Designing an antibody Fv against a bacterial TIR domain

An arginine stands out on this bacterial TIR domain-containing protein, projecting from a mostly helical site toward a cluster of aspartates on the starting antibody.

Target sequence: MKVFISHSHTDTKLAKKVADTLRQAGFEVWDESQLLPGENWAKSIGNALEESDAMVVLLTPSSVHSSYVNNEVGYALGTRKYKGRLIPVIAAPSEQLDREDIPWIFNLEQFQMIHVPNLEQDEEGLKKIAQALKAVA

Starting Fv: VH: EVQLVESGGGLVQPGGSLRLSCAASGFTLNDLKEHWVRQAPGKGLEWVSAIFTNIGRTYYADSVKGRFTISRDNSKNTLYLQMNSLRAEDTAVYYCARLLFTTWLIFDSVWGQGTLVTVSS VL: DIQMTQSPSSLSASVGDRVTITCQASQDIDNDVNWYQQKPGKAPKLLIYDASNLQTGVPSRFSGSGSGTDFTFTISSLQPEDIATYYCQQDLDDPYTFGQGTKVEIK

All structures and binding outcomes described here come from computation, and none from experiment. Antibody residues are marked VH or VL, and numbering runs sequentially along each chain.

At the start, that arginine, target R80, forms salt bridges with VL D32, D50 and D91, while the VH loops lie across target E50, Y75, L77 and W104. Each round modifies the best design so far and is compared with it. Replacements carry forward only when the variant ranks higher.

Q: Round 1 makes VH F52→I and VH R57→H. How does the variant fare?

A: It ranks worse. VH F52 lies against target Y75 and G78, while VH R57 hydrogen-bonds to target N47 and the K43 backbone and forms a salt bridge with E50. The variant cannot be placed reliably, but histidine is probably too short and too weakly charged to replace arginine, and isoleucine lacks the ring's broad face.

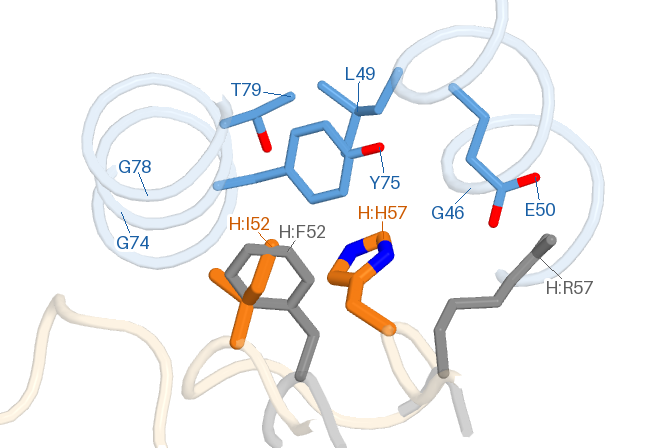
VH F52→I and VH R57→H near target E50, Y75 and G78, with old side chains gray, new ones orange and target residues blue. Here and below, any dashes link polar atoms that lie close in one sampled model; only those that persist from model to model count as bonds in the text.

Q: Round 2 pairs VH N30→F with VH N54→G. What happens?

A: The design ranks better, and both replacements are kept. VH N30 in CDR-H1 has no lasting contact, whereas phenylalanine settles against target N70, V73, G74, L77, P103 and I105. VH G54 retains the backbone hydrogen bond to target N71, which needs no side chain. Covering a largely nonpolar patch is the likely benefit, though neither replacement is tested alone.

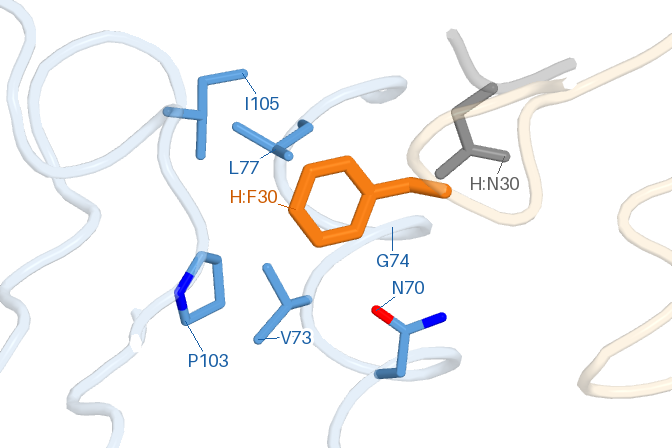
VH N30→F with target V73, G74, L77, P103 and I105.

Q: What follows from VH R57→Y and VH L105→P in round 3?

A: The variant is expected to be a much weaker binder. Beforehand, VH R57 bonds with target N47 and E50, and VH L105 rests on target L77 and I105. No trustworthy pose emerges afterward. Tyrosine cannot supply the salt bridge and proline may distort CDR-H3, so either could be responsible.

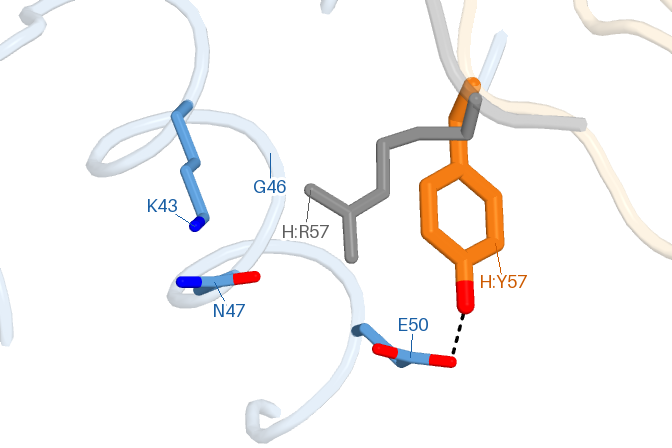
VH R57→Y with target K43, G46, N47 and E50.

Q: Round 4 tries VH L105→G and VL N31→D. Where does it rank?

A: It ranks higher and becomes the best design so far. At VL 31, a hydrogen bond to target K83 becomes a salt bridge, a natural match for lysine. VH G105 gives up leucine's contact with target L77 and I105 and only grazes Q110. The charge pair may outweigh that loss, or glycine may relax the loop.

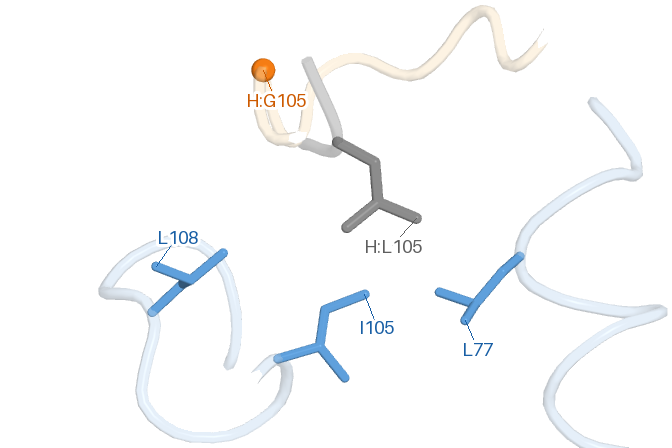
VH L105→G with target L77, I105 and L108.

Q: In round 5, what is the effect of VH F30→L with VH R57→T?

A: The pair is predicted to weaken binding. VH L30 merely brushes target W104 and I105 instead of covering the patch around V73 and L77. VH T57 loses arginine's hold on target K43, G46, N47 and E50. Both side chains seem too small for their sites, and the salt bridge from VL D50 to target K83 also disappears.

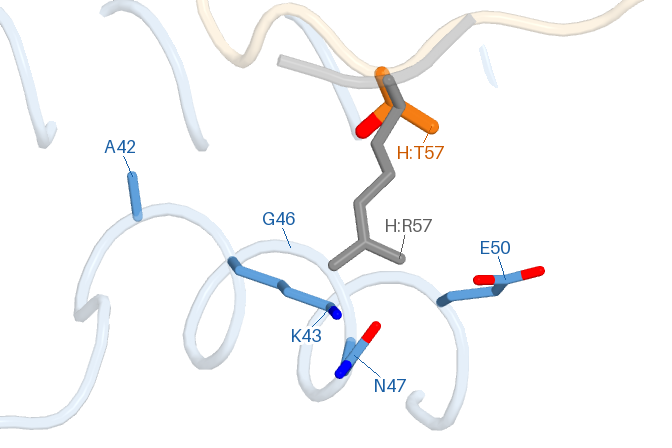
VH R57→T with target K43, G46, N47 and E50.

Q: Round 6 introduces VH Y59→F and VH I106→V. What is the result?

A: This variant ranks lower. Without its hydroxyl, VH 59 cannot hydrogen-bond to target E50. VH I106 fits against target W104, I105 and L108, whereas the shorter valine scarcely reaches L108. Each conservative replacement removes an interaction, so both may contribute.

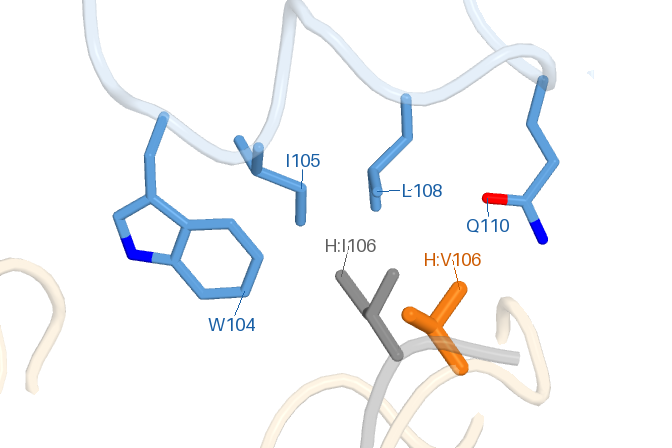
VH I106→V with target W104, I105 and L108.

Q: How do VL D50→F and VL L92→Q perform in round 7?

A: Together they are predicted to be severely damaging. VL D50 forms salt bridges with target R80 and K83, while VL L92 only skims R80. The variant has no dependable pose, but placing a bulky, uncharged ring beside those positive charges is the more plausible cause.

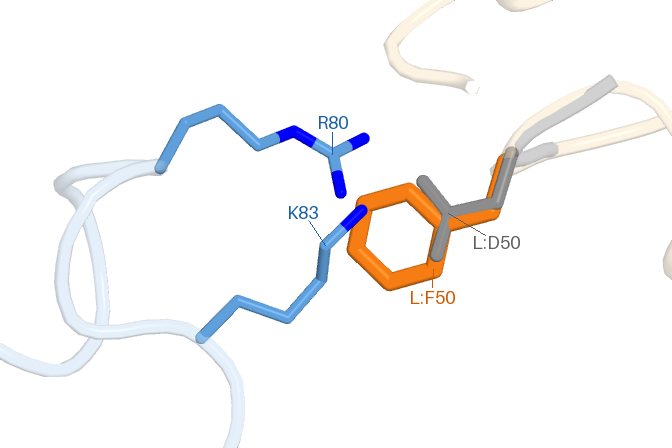
VL D50→F with target R80 and K83, the variant laid onto the earlier design's pose.

Q: Round 8 changes CDR-H3 through VH W104→H and VH G105→S. How does it compare?

A: It ranks worse. VH W104 nestles against target L77, L86 and F111 and makes a backbone hydrogen bond to Q110. Histidine holds none of these, and serine loses glycine's faint touch on target Q110. VH T102 picks up target L77, apparently too little to replace the large ring.

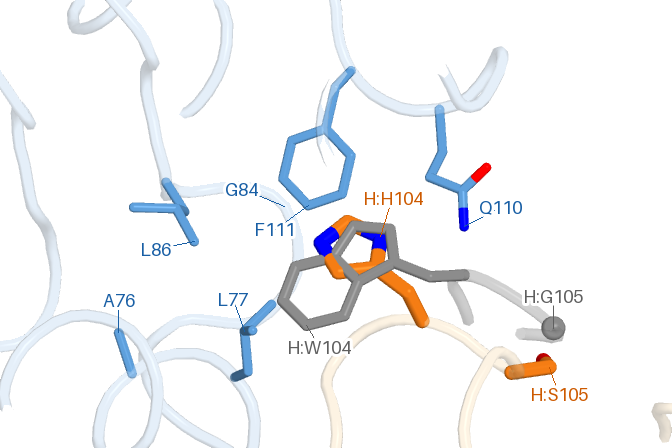
VH W104→H and VH G105→S with target L77, L86, Q110 and F111.

Q: Round 9 combines VH T103→E, VH F107→L and VL D32→L. What comes of it?

A: The combination is predicted to be advantageous, and all three carry forward. VL L32 gives up a salt bridge to target R80 but lies along R80 and K83, whose long hydrocarbon stems can suit leucine. VH 107 moves from a slight touch on target I105 to rest against R80. VH 103 leaves target K83 and just brushes target W104 and L108.

The antibody also shifts. VH L32 and VH K33 gain contact with target G78, the lysine hydrogen-bonding to its backbone. Meanwhile VH L32 leaves target G74, and the hydrogen bonds from VH G54 to target N71 and from VH R57 to target K43 vanish. No single replacement can take the credit.

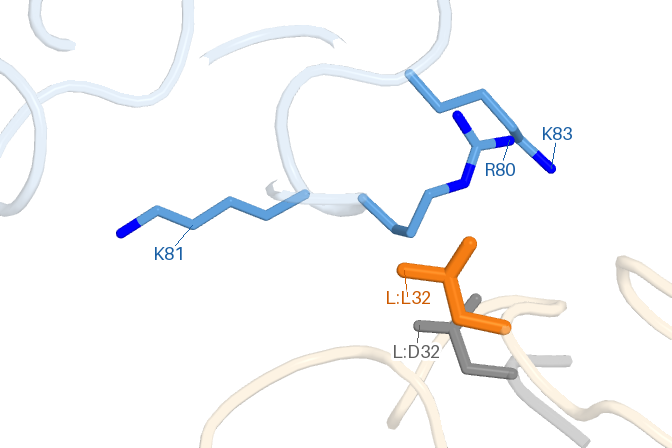
VL D32→L with target R80, K81 and K83.

Q: What do VH L99→D and VH F101→L do in round 10?

A: They are predicted to be tolerated, ranking about the same, and are not kept. VH L101 covers target L77 and I105 as phenylalanine does, and VH D99 loses only marginal contact with target G78 and R80. Elsewhere, VH G54 regains its bond to target N71, perhaps offsetting lost packing around target Y75, G78 and T79.

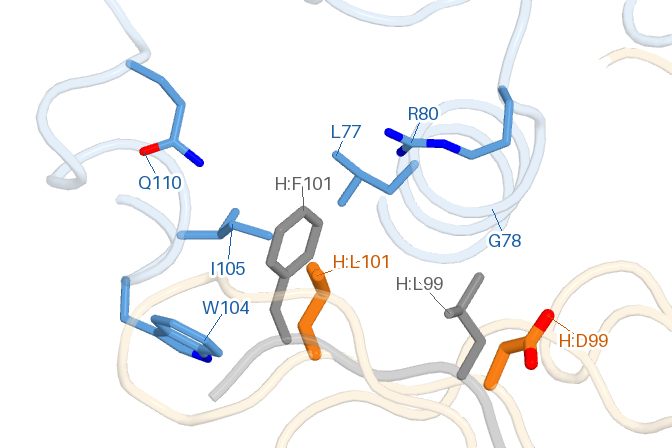
VH L99→D and VH F101→L with target L77, G78, R80 and I105.

Q: Round 11 tests VH Y59→V and VH E103→W. How does it turn out?

A: The design ranks far lower. In the best design so far, VH Y59 leans on target E50 and hydrogen-bonds to Y75, and valine does neither. VH W103 does settle against target W104, and VH R57 adds packing on target E50. The missing tyrosine may outweigh those gains, although the bulky tryptophan could carry its own cost.

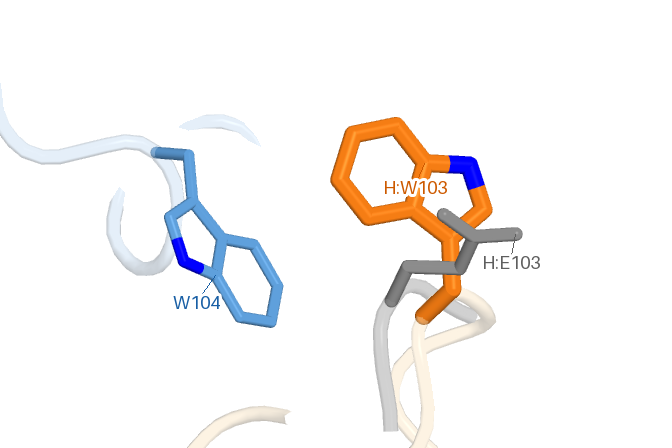
VH E103→W with target W104.

Q: Round 12 brings VH L29→F, VH K33→L and VL D31→Q. What is predicted?

A: This variant is expected to be a weaker binder. VH F29 makes less contact with target W104 than leucine does, VH L33 loses the hydrogen bond to target G78, and neutral VL Q31 loses the salt bridge to target K83. VH Y59 also disengages. Gains elsewhere, including a salt bridge from VL D93 to target K81, seem not to compensate.

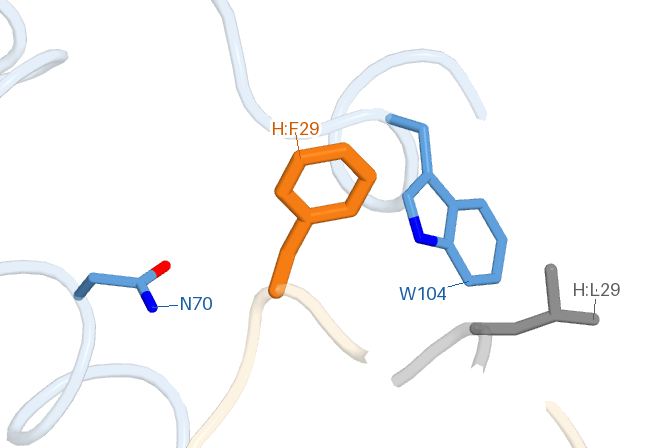
VH L29→F with target N70 and W104, the old binder laid onto the new pose.

Q: Where do VH L29→A and VH F52→L leave the design in round 13?

A: It ranks much worse. VH L29 sits against target W104, and VH F52 spans target Y75, G78 and T79. The new contacts are unknown because the pose is uncertain. Both replacements reduce nonpolar surface, and a flat ring may be especially suited to the open space over a helical glycine.

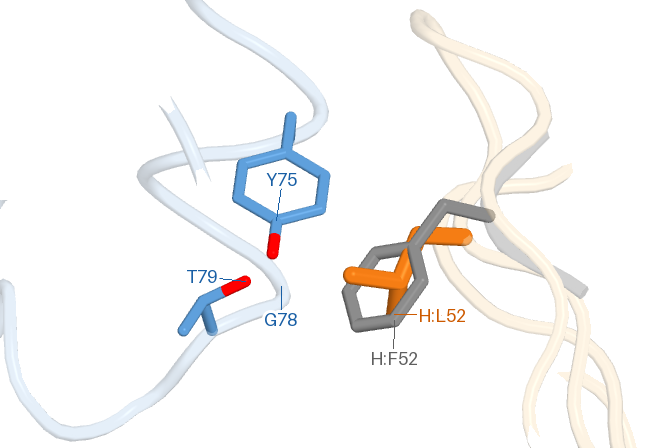
VH F52→L with target Y75, G78 and T79, the variant laid onto the earlier design's pose.

Q: Round 14 makes VH T102→M and VL L32→E. What is the outcome?

A: The pair is predicted to weaken binding greatly. VH M102 loses a faint contact with target W104, while VL E32 forms salt bridges with target R80 and K83 where leucine simply packs. Those local contacts do not explain the drop. The pose shifts, bringing VH W104 onto target L77 and F111 but pulling VH L32 and VH K33 off target G78, which may be the costlier change.

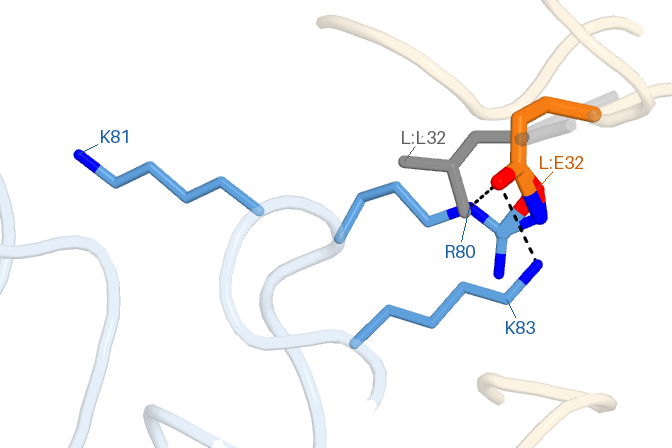
VL L32→E with target R80, K81 and K83.

Q: How does round 15, with VH L29→M and VL D50→V, compare?

A: It ranks far worse. Methionine preserves leucine's contact with target W104, but valine forfeits the salt bridges to target R80 and K83. The antibody moves, losing contacts with target Y75 and T79. As in round 7, removal of the negative charge is the likelier cause.

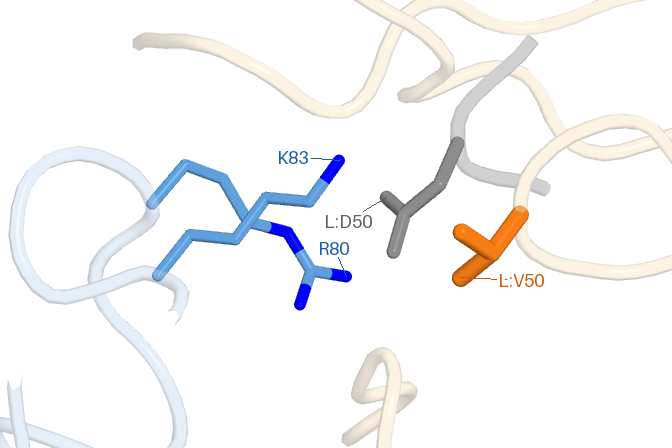
VL D50→V with target R80 and K83.

Q: Round 16 joins VH I55→P, VH L99→I and VL L32→F. How does it fare?

A: The set is predicted to be highly damaging. VH I55 reaches target L49, N71 and Y75, whereas proline keeps only Y75. VH I99 loses slight contacts with target G78 and R80, and VL F32 still lies along target R80 and K83. The pose shifts and VH K33 loses its hydrogen bond to target G78. Proline may reshape CDR-H2, though its effect is not isolated.

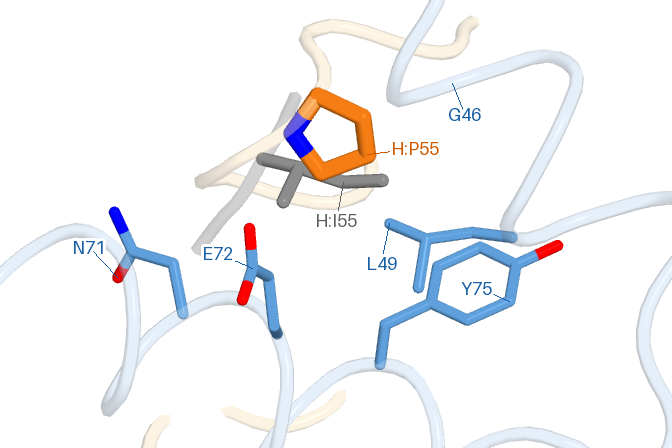
VH I55→P with target L49, N71 and Y75.

The overall best is the round 9 design, which ranks far better than the start and has a moderately confident predicted interface. It carries VH N30→F, N54→G, T103→E, L105→G and F107→L, together with VL N31→D and D32→L.

Final Fv: VH: EVQLVESGGGLVQPGGSLRLSCAASGFTLFDLKEHWVRQAPGKGLEWVSAIFTGIGRTYYADSVKGRFTISRDNSKNTLYLQMNSLRAEDTAVYYCARLLFTEWGILDSVWGQGTLVTVSS VL: DIQMTQSPSSLSASVGDRVTITCQASQDIDDLVNWYQQKPGKAPKLLIYDASNLQTGVPSRFSGSGSGTDFTFTISSLQPEDIATYYCQQDLDDPYTFGQGTKVEIK

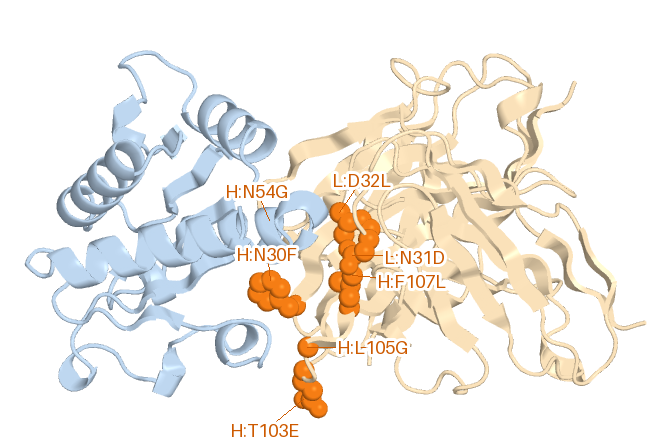
The whole final complex, with the target pale blue, the binder pale orange and side chains that differ from the start as orange spheres.

Because the replacements come in groups, the preferences at single positions are inferences. Around target R80 and K83, the predictions favor aspartates at VL 31 and VL 50 for charge pairing, with leucines at VL 32 and VH 107 for packing. Near target N47, E50 and Y75, they favor a long, positive arginine at VH 57 and a hydrogen-bonding tyrosine at VH 59.

Across target Y75, L77, G78 and W104, they favor nonpolar cover: aromatic rings at VH 30 and VH 52, leucines at VH 29 and VH 32, isoleucine at VH 55, and either phenylalanine or leucine at VH 101. Lysine at VH 33 adds a bond to the target backbone. The changes to avoid, by these predictions, are shrinking the rings at VH 30, 52 or 59, removing the charge at VH 57 or VL 50, and putting proline at VH 55 or VH 105. Added salt bridges, as with glutamate at VL 32, bring no assured benefit when the rest of the interface moves.